Client: The target is PhnG, a subunit of alpha-D-ribose 1-methylphosphonate 5-triphosphate synthase from an unclassified Halodesulfovibrio.

Target sequence: MNQIPIENRQHWMSVLARTPLADIQAAWGTVSDKPEYTFLRQPETGLVMIHARTNGSGSPFSMGEMTLTRCAVTINNTVGHAYIAGRDKHHAELAAVFDGLLQDPTHNALLTETVIAPLEQKLTEQQQIKAKQVASTRVDFFTMVRGED

Starting antibody Fv: VH: EVQLVESGPALVKPTQTLTLTCSFSGFSLSTTPVLVSWIRQPPGKALEWLALILILPLSDYITYSSSLKTRLTISKDTSKSQVVLTMTNMDPVDTATYYCARSPPSLSPSSGVPQLWGRGTLVTVSS VL: QPVLTQPPSASGTPGQRVTISCSGSSSNFGGLFVSWYQQVPGTAPKLLIYGNNKRASGVPDRFSGSKSATSASLAISGLQSEDEADYYCAARDSINPSGTVFGGGTKLTVL

Consultant: The structures and binding changes I describe are all computed predictions, not measurements.

Client: Numbering each chain sequentially, is the variant with heavy L54I and light I95M a stronger binder?

Consultant: No, it is predicted to be much weaker. Heavy Leu54 rests against target Leu110, whereas isoleucine, which branches closer to the backbone, only grazes Leu110 and Thr106. Light residue 95 has no lasting contact either way. Packing also disappears between heavy Leu107 and target Leu110, heavy Tyr61 and target Thr106, and light Asn28 and target Asn77. The fit may loosen broadly, though either replacement could be responsible. The starting design remains our template, the best so far.

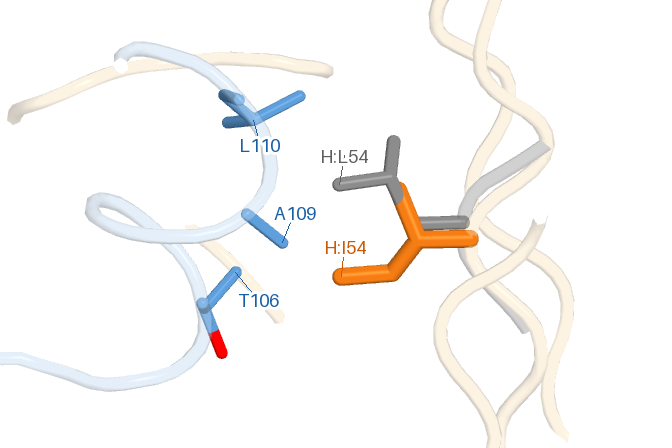
Heavy L54I beside target Thr106, Ala109 and Leu110, with the old side chain gray, the new one orange and target residues blue. The close-ups each come from a single predicted structure, whose polar contacts are dashed; the text follows the consensus of the predictions, so the two can differ.

Client: Which way do heavy G112I and light P97S shift affinity?

Consultant: Upward; predicted affinity rises, and this becomes the template. In CDR-H3, heavy Gly112 has no side chain to offer, while isoleucine lies against target His107. Light Ser97 gives up the proline's contact with target Pro105. Elsewhere, heavy Pro109 reaches target Leu101 and light Ser98 gains a hydrogen bond to target Asp104. The added nonpolar packing plausibly outweighs the loss, but neither replacement is tested alone.

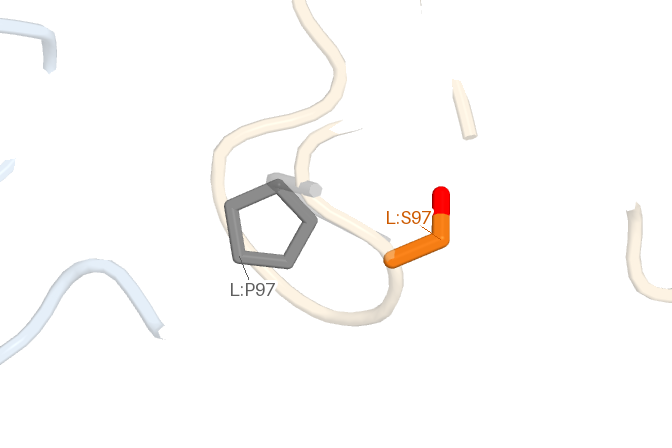
Light P97S, with the old binder laid onto the new pose and no target residue near enough to draw.

Client: Would heavy T32P, L58K and S108K with light F33Y set the binder back?

Consultant: No, the prediction improves, and all four enter the template. Heavy residue 32 has no steady contact before or after. Heavy Lys58 keeps the leucine's packing and backbone hydrogen bond with target Glu113, and heavy Lys108 lies against target Asp33 as the serine does. Positive charge may suit these acidic neighbors, although no salt bridge appears. Light Tyr33 loses the phenylalanine's contacts with target Glu36 and Asn76, and hydrogen bonds to target Asp33, Asn77 and His107 vanish elsewhere, so the contacts alone don't explain the gain.

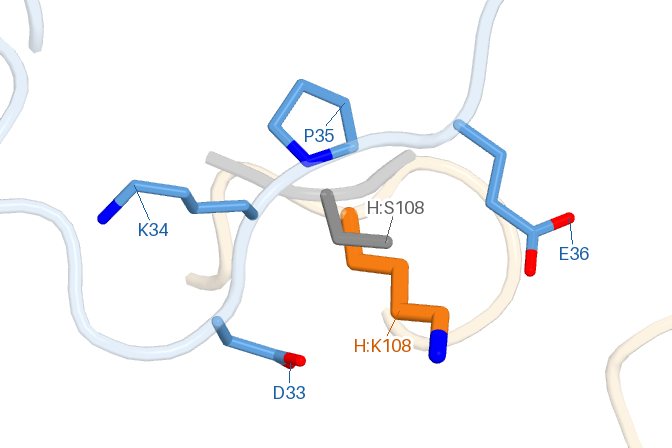
Heavy S108K near target Asp33, Lys34, Pro35 and Glu36.

Client: Do heavy K58N, Y61E, P105R and K108R strengthen the hold on the target?

Consultant: No, predicted binding gets far weaker, and the template stays. No reliable binding arrangement emerges, so only the old contacts can guide us. Heavy Tyr61 covers target Pro105, Thr106 and Ala109, a surface probably ill suited to glutamate. Heavy Arg105 puts a charge where proline brushes nonpolar target Leu110. The lysines that meet target Glu113 and Asp33 change too, so the blame can't be assigned.

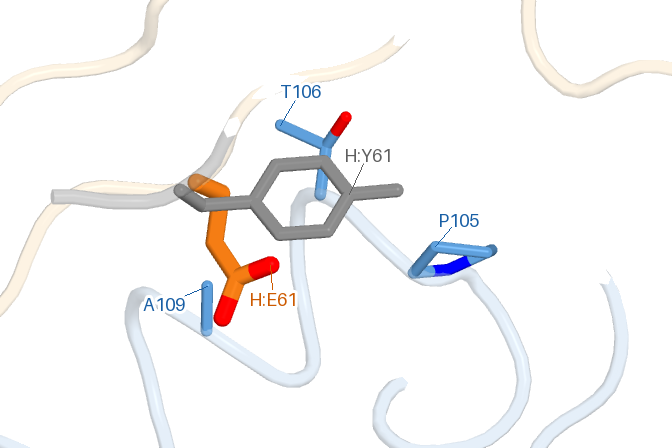
Heavy Y61E laid onto the earlier design's pose, with target Pro105, Thr106 and Ala109.

Client: How would you describe the impact of heavy P33L and S106E?

Consultant: Strongly negative, by the prediction, with no trustworthy model of the complex. In the template, which we keep, heavy Pro33 sits against target Leu110 and the backbone of heavy Ser106 hydrogen-bonds to target His107. Losing the proline may reshape CDR-H1, and glutamate may be repelled by nearby target Asp33.

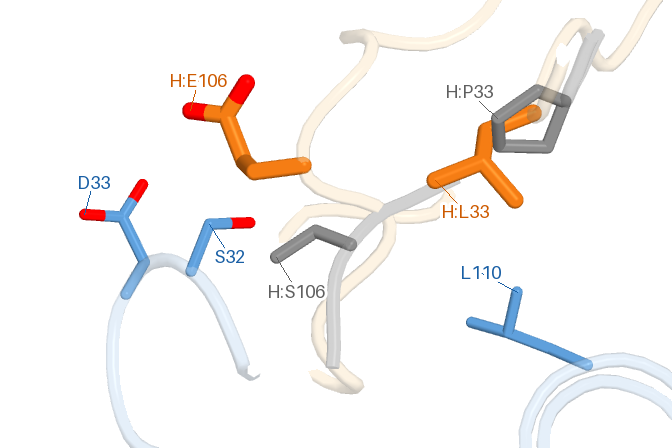
Heavy S106E and P33L with target Ser32, Asp33 and Leu110.

Client: Is the variant with heavy S59K and light L32G and S94G a tighter binder?

Consultant: No, it is computed to be weaker, so the template stands. Heavy Ser59 hydrogen-bonds to target Glu113 through both backbone and side chain. Lysine keeps only the backbone bond despite its complementary charge, suggesting that a short hydroxyl fits better. Light residue 32 still skims target Asn77, but light Gly94 loses the serine's faint contacts around target Asn76 and Asp104. The glycines may also make their loops floppier.

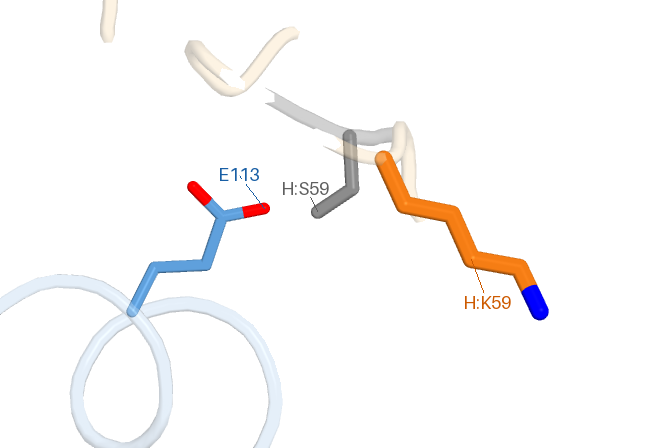
Heavy S59K beside target Glu113.

Client: Where does affinity go with heavy L107H, K108S and I112L plus light G31R?

Consultant: Downward; it likely drops, and we keep the template. Heavy Leu107 nestles among target Val31, Leu110 and Leu111, while the more polar histidine meets Thr114 instead. Heavy residue 112 moves from target His107 to Leu110, and light Ser98 loses its hydrogen bonds to target Thr106. Heavy Ser108 adds hydrogen bonds to the target backbone at Ser32 and Asp33, and light Arg31 engages target Asn76 and Asn77, but these gains apparently don't compensate.

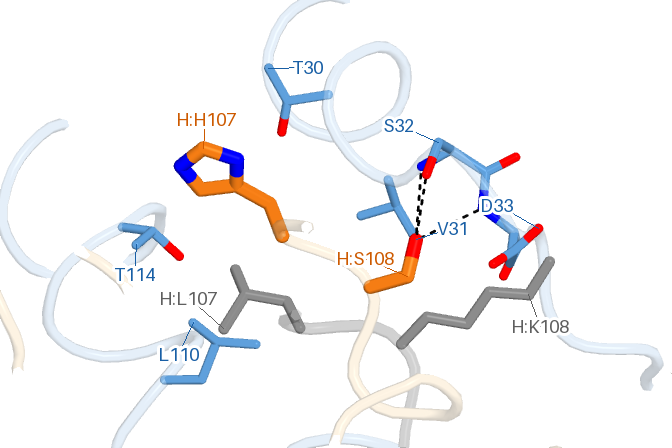
Heavy L107H and K108S, with the old binder laid onto the new pose, near target Val31, Ser32, Asp33, Leu110 and Thr114.

Client: Would heavy L35P and L54A with light S94T and I95M be a step backward?

Consultant: Yes, modelled binding worsens sharply, with no dependable pose, and the template is unchanged. Alanine shortens heavy Leu54, which leans on target Leu110. Heavy Leu35 only grazes target Thr106, but proline there could distort the backbone. Light Ser94 and Ile95 make just glancing contacts, including with target Pro105. As in the first step, heavy Leu54 and light Ile95 change together, so their effects stay entangled.

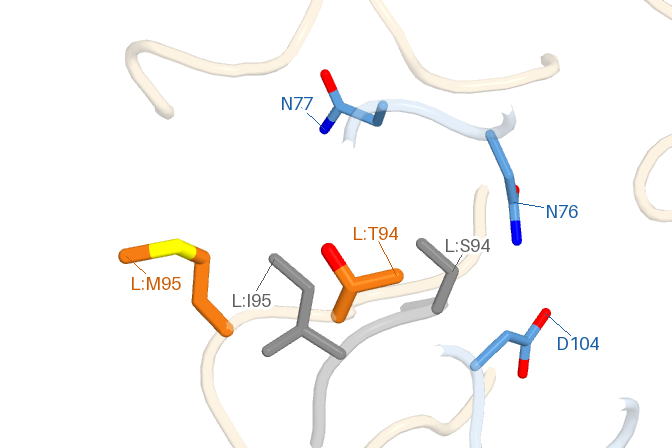
Light S94T and I95M laid onto the earlier design's pose, with target Asn76, Asn77 and Asp104.

Client: Do heavy Y61Q and S106I strengthen the grip?

Consultant: No, predicted binding weakens, and the template stays. The antibody also sits differently. Heavy Gln61 meets target Leu110 in place of the tyrosine's Pro105, Thr106 and Ala109. Heavy Ile106 touches target Ala109 and Thr112, without the serine's backbone bond to His107. The tyrosine ring may help fix the original placement, though either replacement could cause the shift.

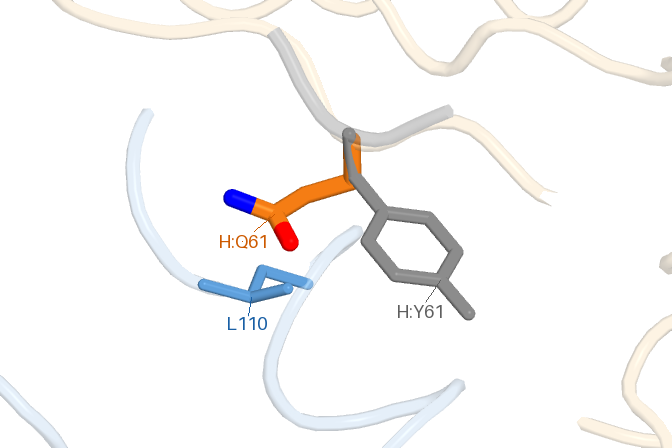
Heavy Y61Q near target Leu110, with the old binder laid onto the new pose.

Client: What is the impact of heavy L56I, Y61R and L107M?

Consultant: Very negative, most likely. No credible pose is predicted, and we keep the template. Heavy Leu56 normally lies against target Ala109, Leu110 and Glu113, Tyr61 covers the start of that helix, and Leu107 fills the patch by target Val31. Isoleucine and methionine remain nonpolar but differ in shape, and arginine brings a charge. Every variant lacking heavy Tyr61 so far fares worse, which suggests the ring matters without isolating it.

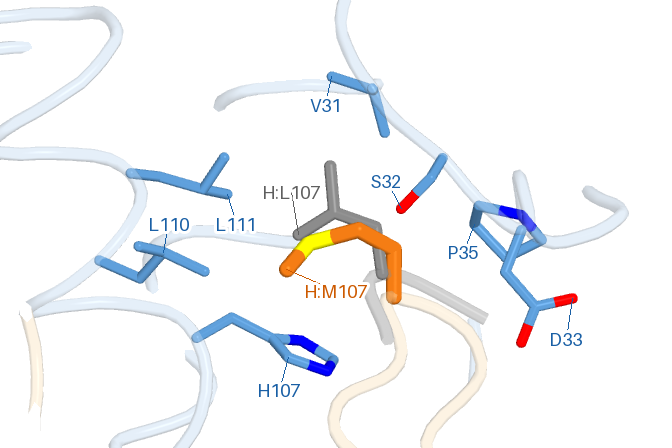
Heavy L107M with target Val31, Asp33, Pro35, His107, Leu110 and Leu111.

Client: Is the light N96R and S98R variant a stronger binder?

Consultant: No, it is expected to be far weaker, with no convincing pose, so the template holds. Light Asn96 merely brushes target Asn2 and Pro105, but light Ser98 hydrogen-bonds to both the backbone and side chain of target Thr106. Long arginines probably crowd this close approach, even with acidic target Asp104 nearby.

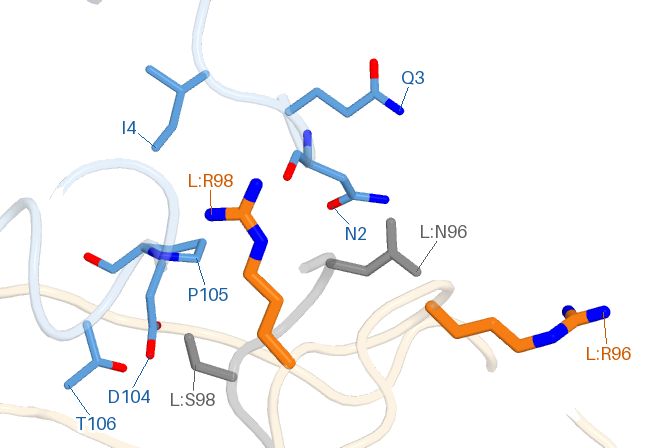
Light S98R and N96R laid onto the earlier design's pose, with target Asn2, Asp104, Pro105 and Thr106.

Client: In which direction do heavy P57T and P105V with light I95L move affinity?

Consultant: Upward in the prediction, giving a new template. Heavy Thr57 makes a backbone hydrogen bond to target Glu113, plausibly using the amide hydrogen that proline lacks. Heavy Val105 settles against target Leu110, which the proline only skims. Light Leu95 rests on target Thr78, replacing faint contacts with Asn2 and Pro105. Meanwhile, light Ser94 bonds to target Asn76, heavy Ser106 meets target Asp33, and heavy Leu54 and Leu107 leave target Leu110, with Leu54 moving to Thr106. Any of the three replacements could contribute.

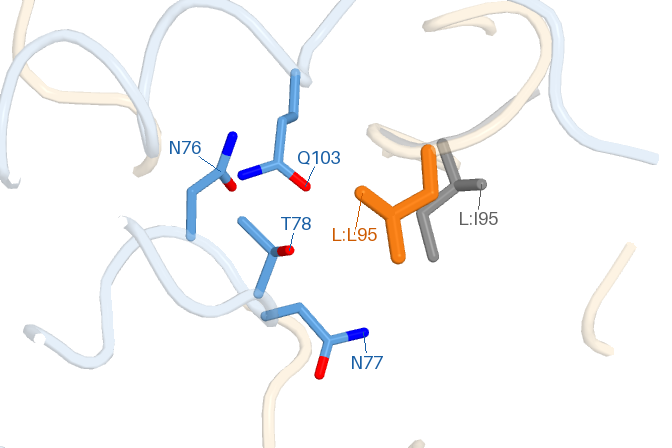
Light I95L among target Asn76, Asn77, Thr78 and Gln103.

Client: Would heavy S59A with light G31A and L95Y be a setback?

Consultant: Yes, computed binding worsens, and the template stays. Heavy Ala59 loses the serine's hydrogen bonds to target Glu113, although heavy Thr57 picks one up. Light Tyr95 trades packing on target Thr78 for a hydrogen bond to Asn77, and light Ala31 presses closer to that asparagine. Heavy Lys58 and Pro109 also lose packing on target Glu113 and Leu101, respectively. As with S59K, the missing hydroxyl is a reasonable suspect.

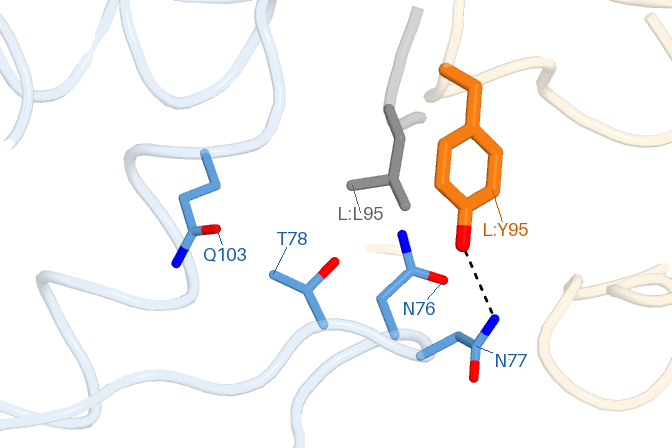
Light L95Y among target Asn76, Asn77, Thr78 and Gln103.

Client: Does heavy L107D with light N28E, Y33W and R92K strengthen binding?

Consultant: No, predicted binding gets much weaker, and the template is retained. Heavy Asp107 abandons the leucine's patch of target Val31, Leu101 and Leu111 to hydrogen-bond with Ser32. Light Glu28 loses the backbone bond to target Asn77, and heavy residues 56, 58 and 59 lose contacts with target Glu113. Light Trp33 gains broad contact around target Pro35, Asn76 and His107, while light Lys92 keeps the salt bridge to target Asp104 and adds a bond to His107. The new contacts seem unable to replace the lost anchors.

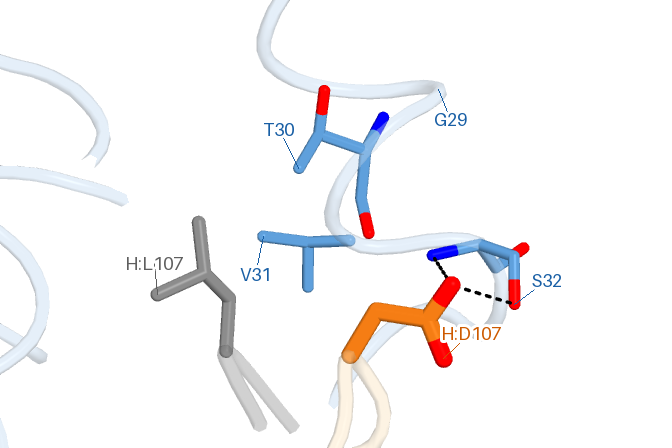
Heavy L107D, with the old binder laid onto the new pose, near target Gly29, Thr30, Val31 and Ser32.

Client: Which design comes out best overall?

Consultant: The template from step twelve, which carries heavy T32P, P57T, L58K, P105V, S108K and G112I with light F33Y, I95L and P97S. It is predicted to bind far better than the start, with a confidently modelled interface.

Its sequence: VH: EVQLVESGPALVKPTQTLTLTCSFSGFSLSTPPVLVSWIRQPPGKALEWLALILILTKSDYITYSSSLKTRLTISKDTSKSQVVLTMTNMDPVDTATYYCARSPVSLKPSSIVPQLWGRGTLVTVSS VL: QPVLTQPPSASGTPGQRVTISCSGSSSNFGGLYVSWYQQVPGTAPKLLIYGNNKRASGVPDRFSGSKSATSASLAISGLQSEDEADYYCAARDSLNSSGTVFGGGTKLTVL

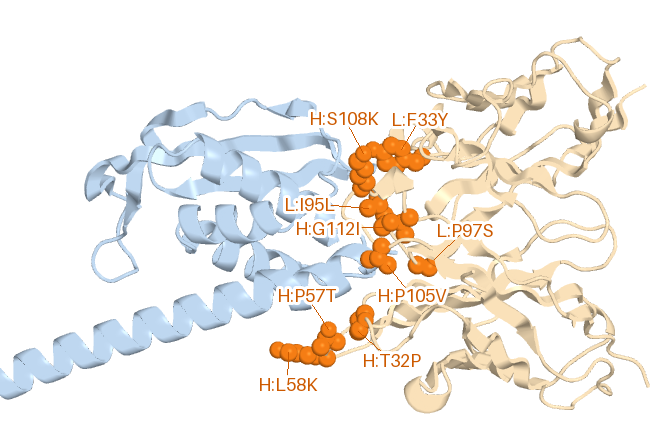
The whole final complex, with the target pale blue, the binder pale orange and side chains that differ from the start as orange spheres.

Client: So what does this target want from a binder?

Consultant: Since the replacements come in groups, individual preferences are inferences. The predictions favor nonpolar cover for the target surface around His107, Leu110 and Leu111. Heavy Pro33, Leu56 and Val105 meet Leu110, heavy Leu107 fills the Val31, Leu101 and Leu111 patch, and heavy Pro109 and Ile112 lie against His107. Heavy Leu54 and aromatic Tyr61 cover the start of that helix.

Around this core, they favor closely placed polar partners. Target Glu113 takes the backbone of heavy residues 57 to 59 and the Ser59 hydroxyl. Target Asp104 pairs with light Arg92, and light Ser98 bonds to Asp104 and Thr106. Light Asn28, Ser94 and Leu95 hold target Asn77, Asn76 and Thr78, respectively, while light Lys54 forms a salt bridge with target Glu36.

The predictions argue against polar or charged replacements for heavy Leu107 and Tyr61, removing the heavy Ser59 hydroxyl, bulky side chains at heavy 106 or light 98, and trading nonpolar packing for extra hydrogen bonds.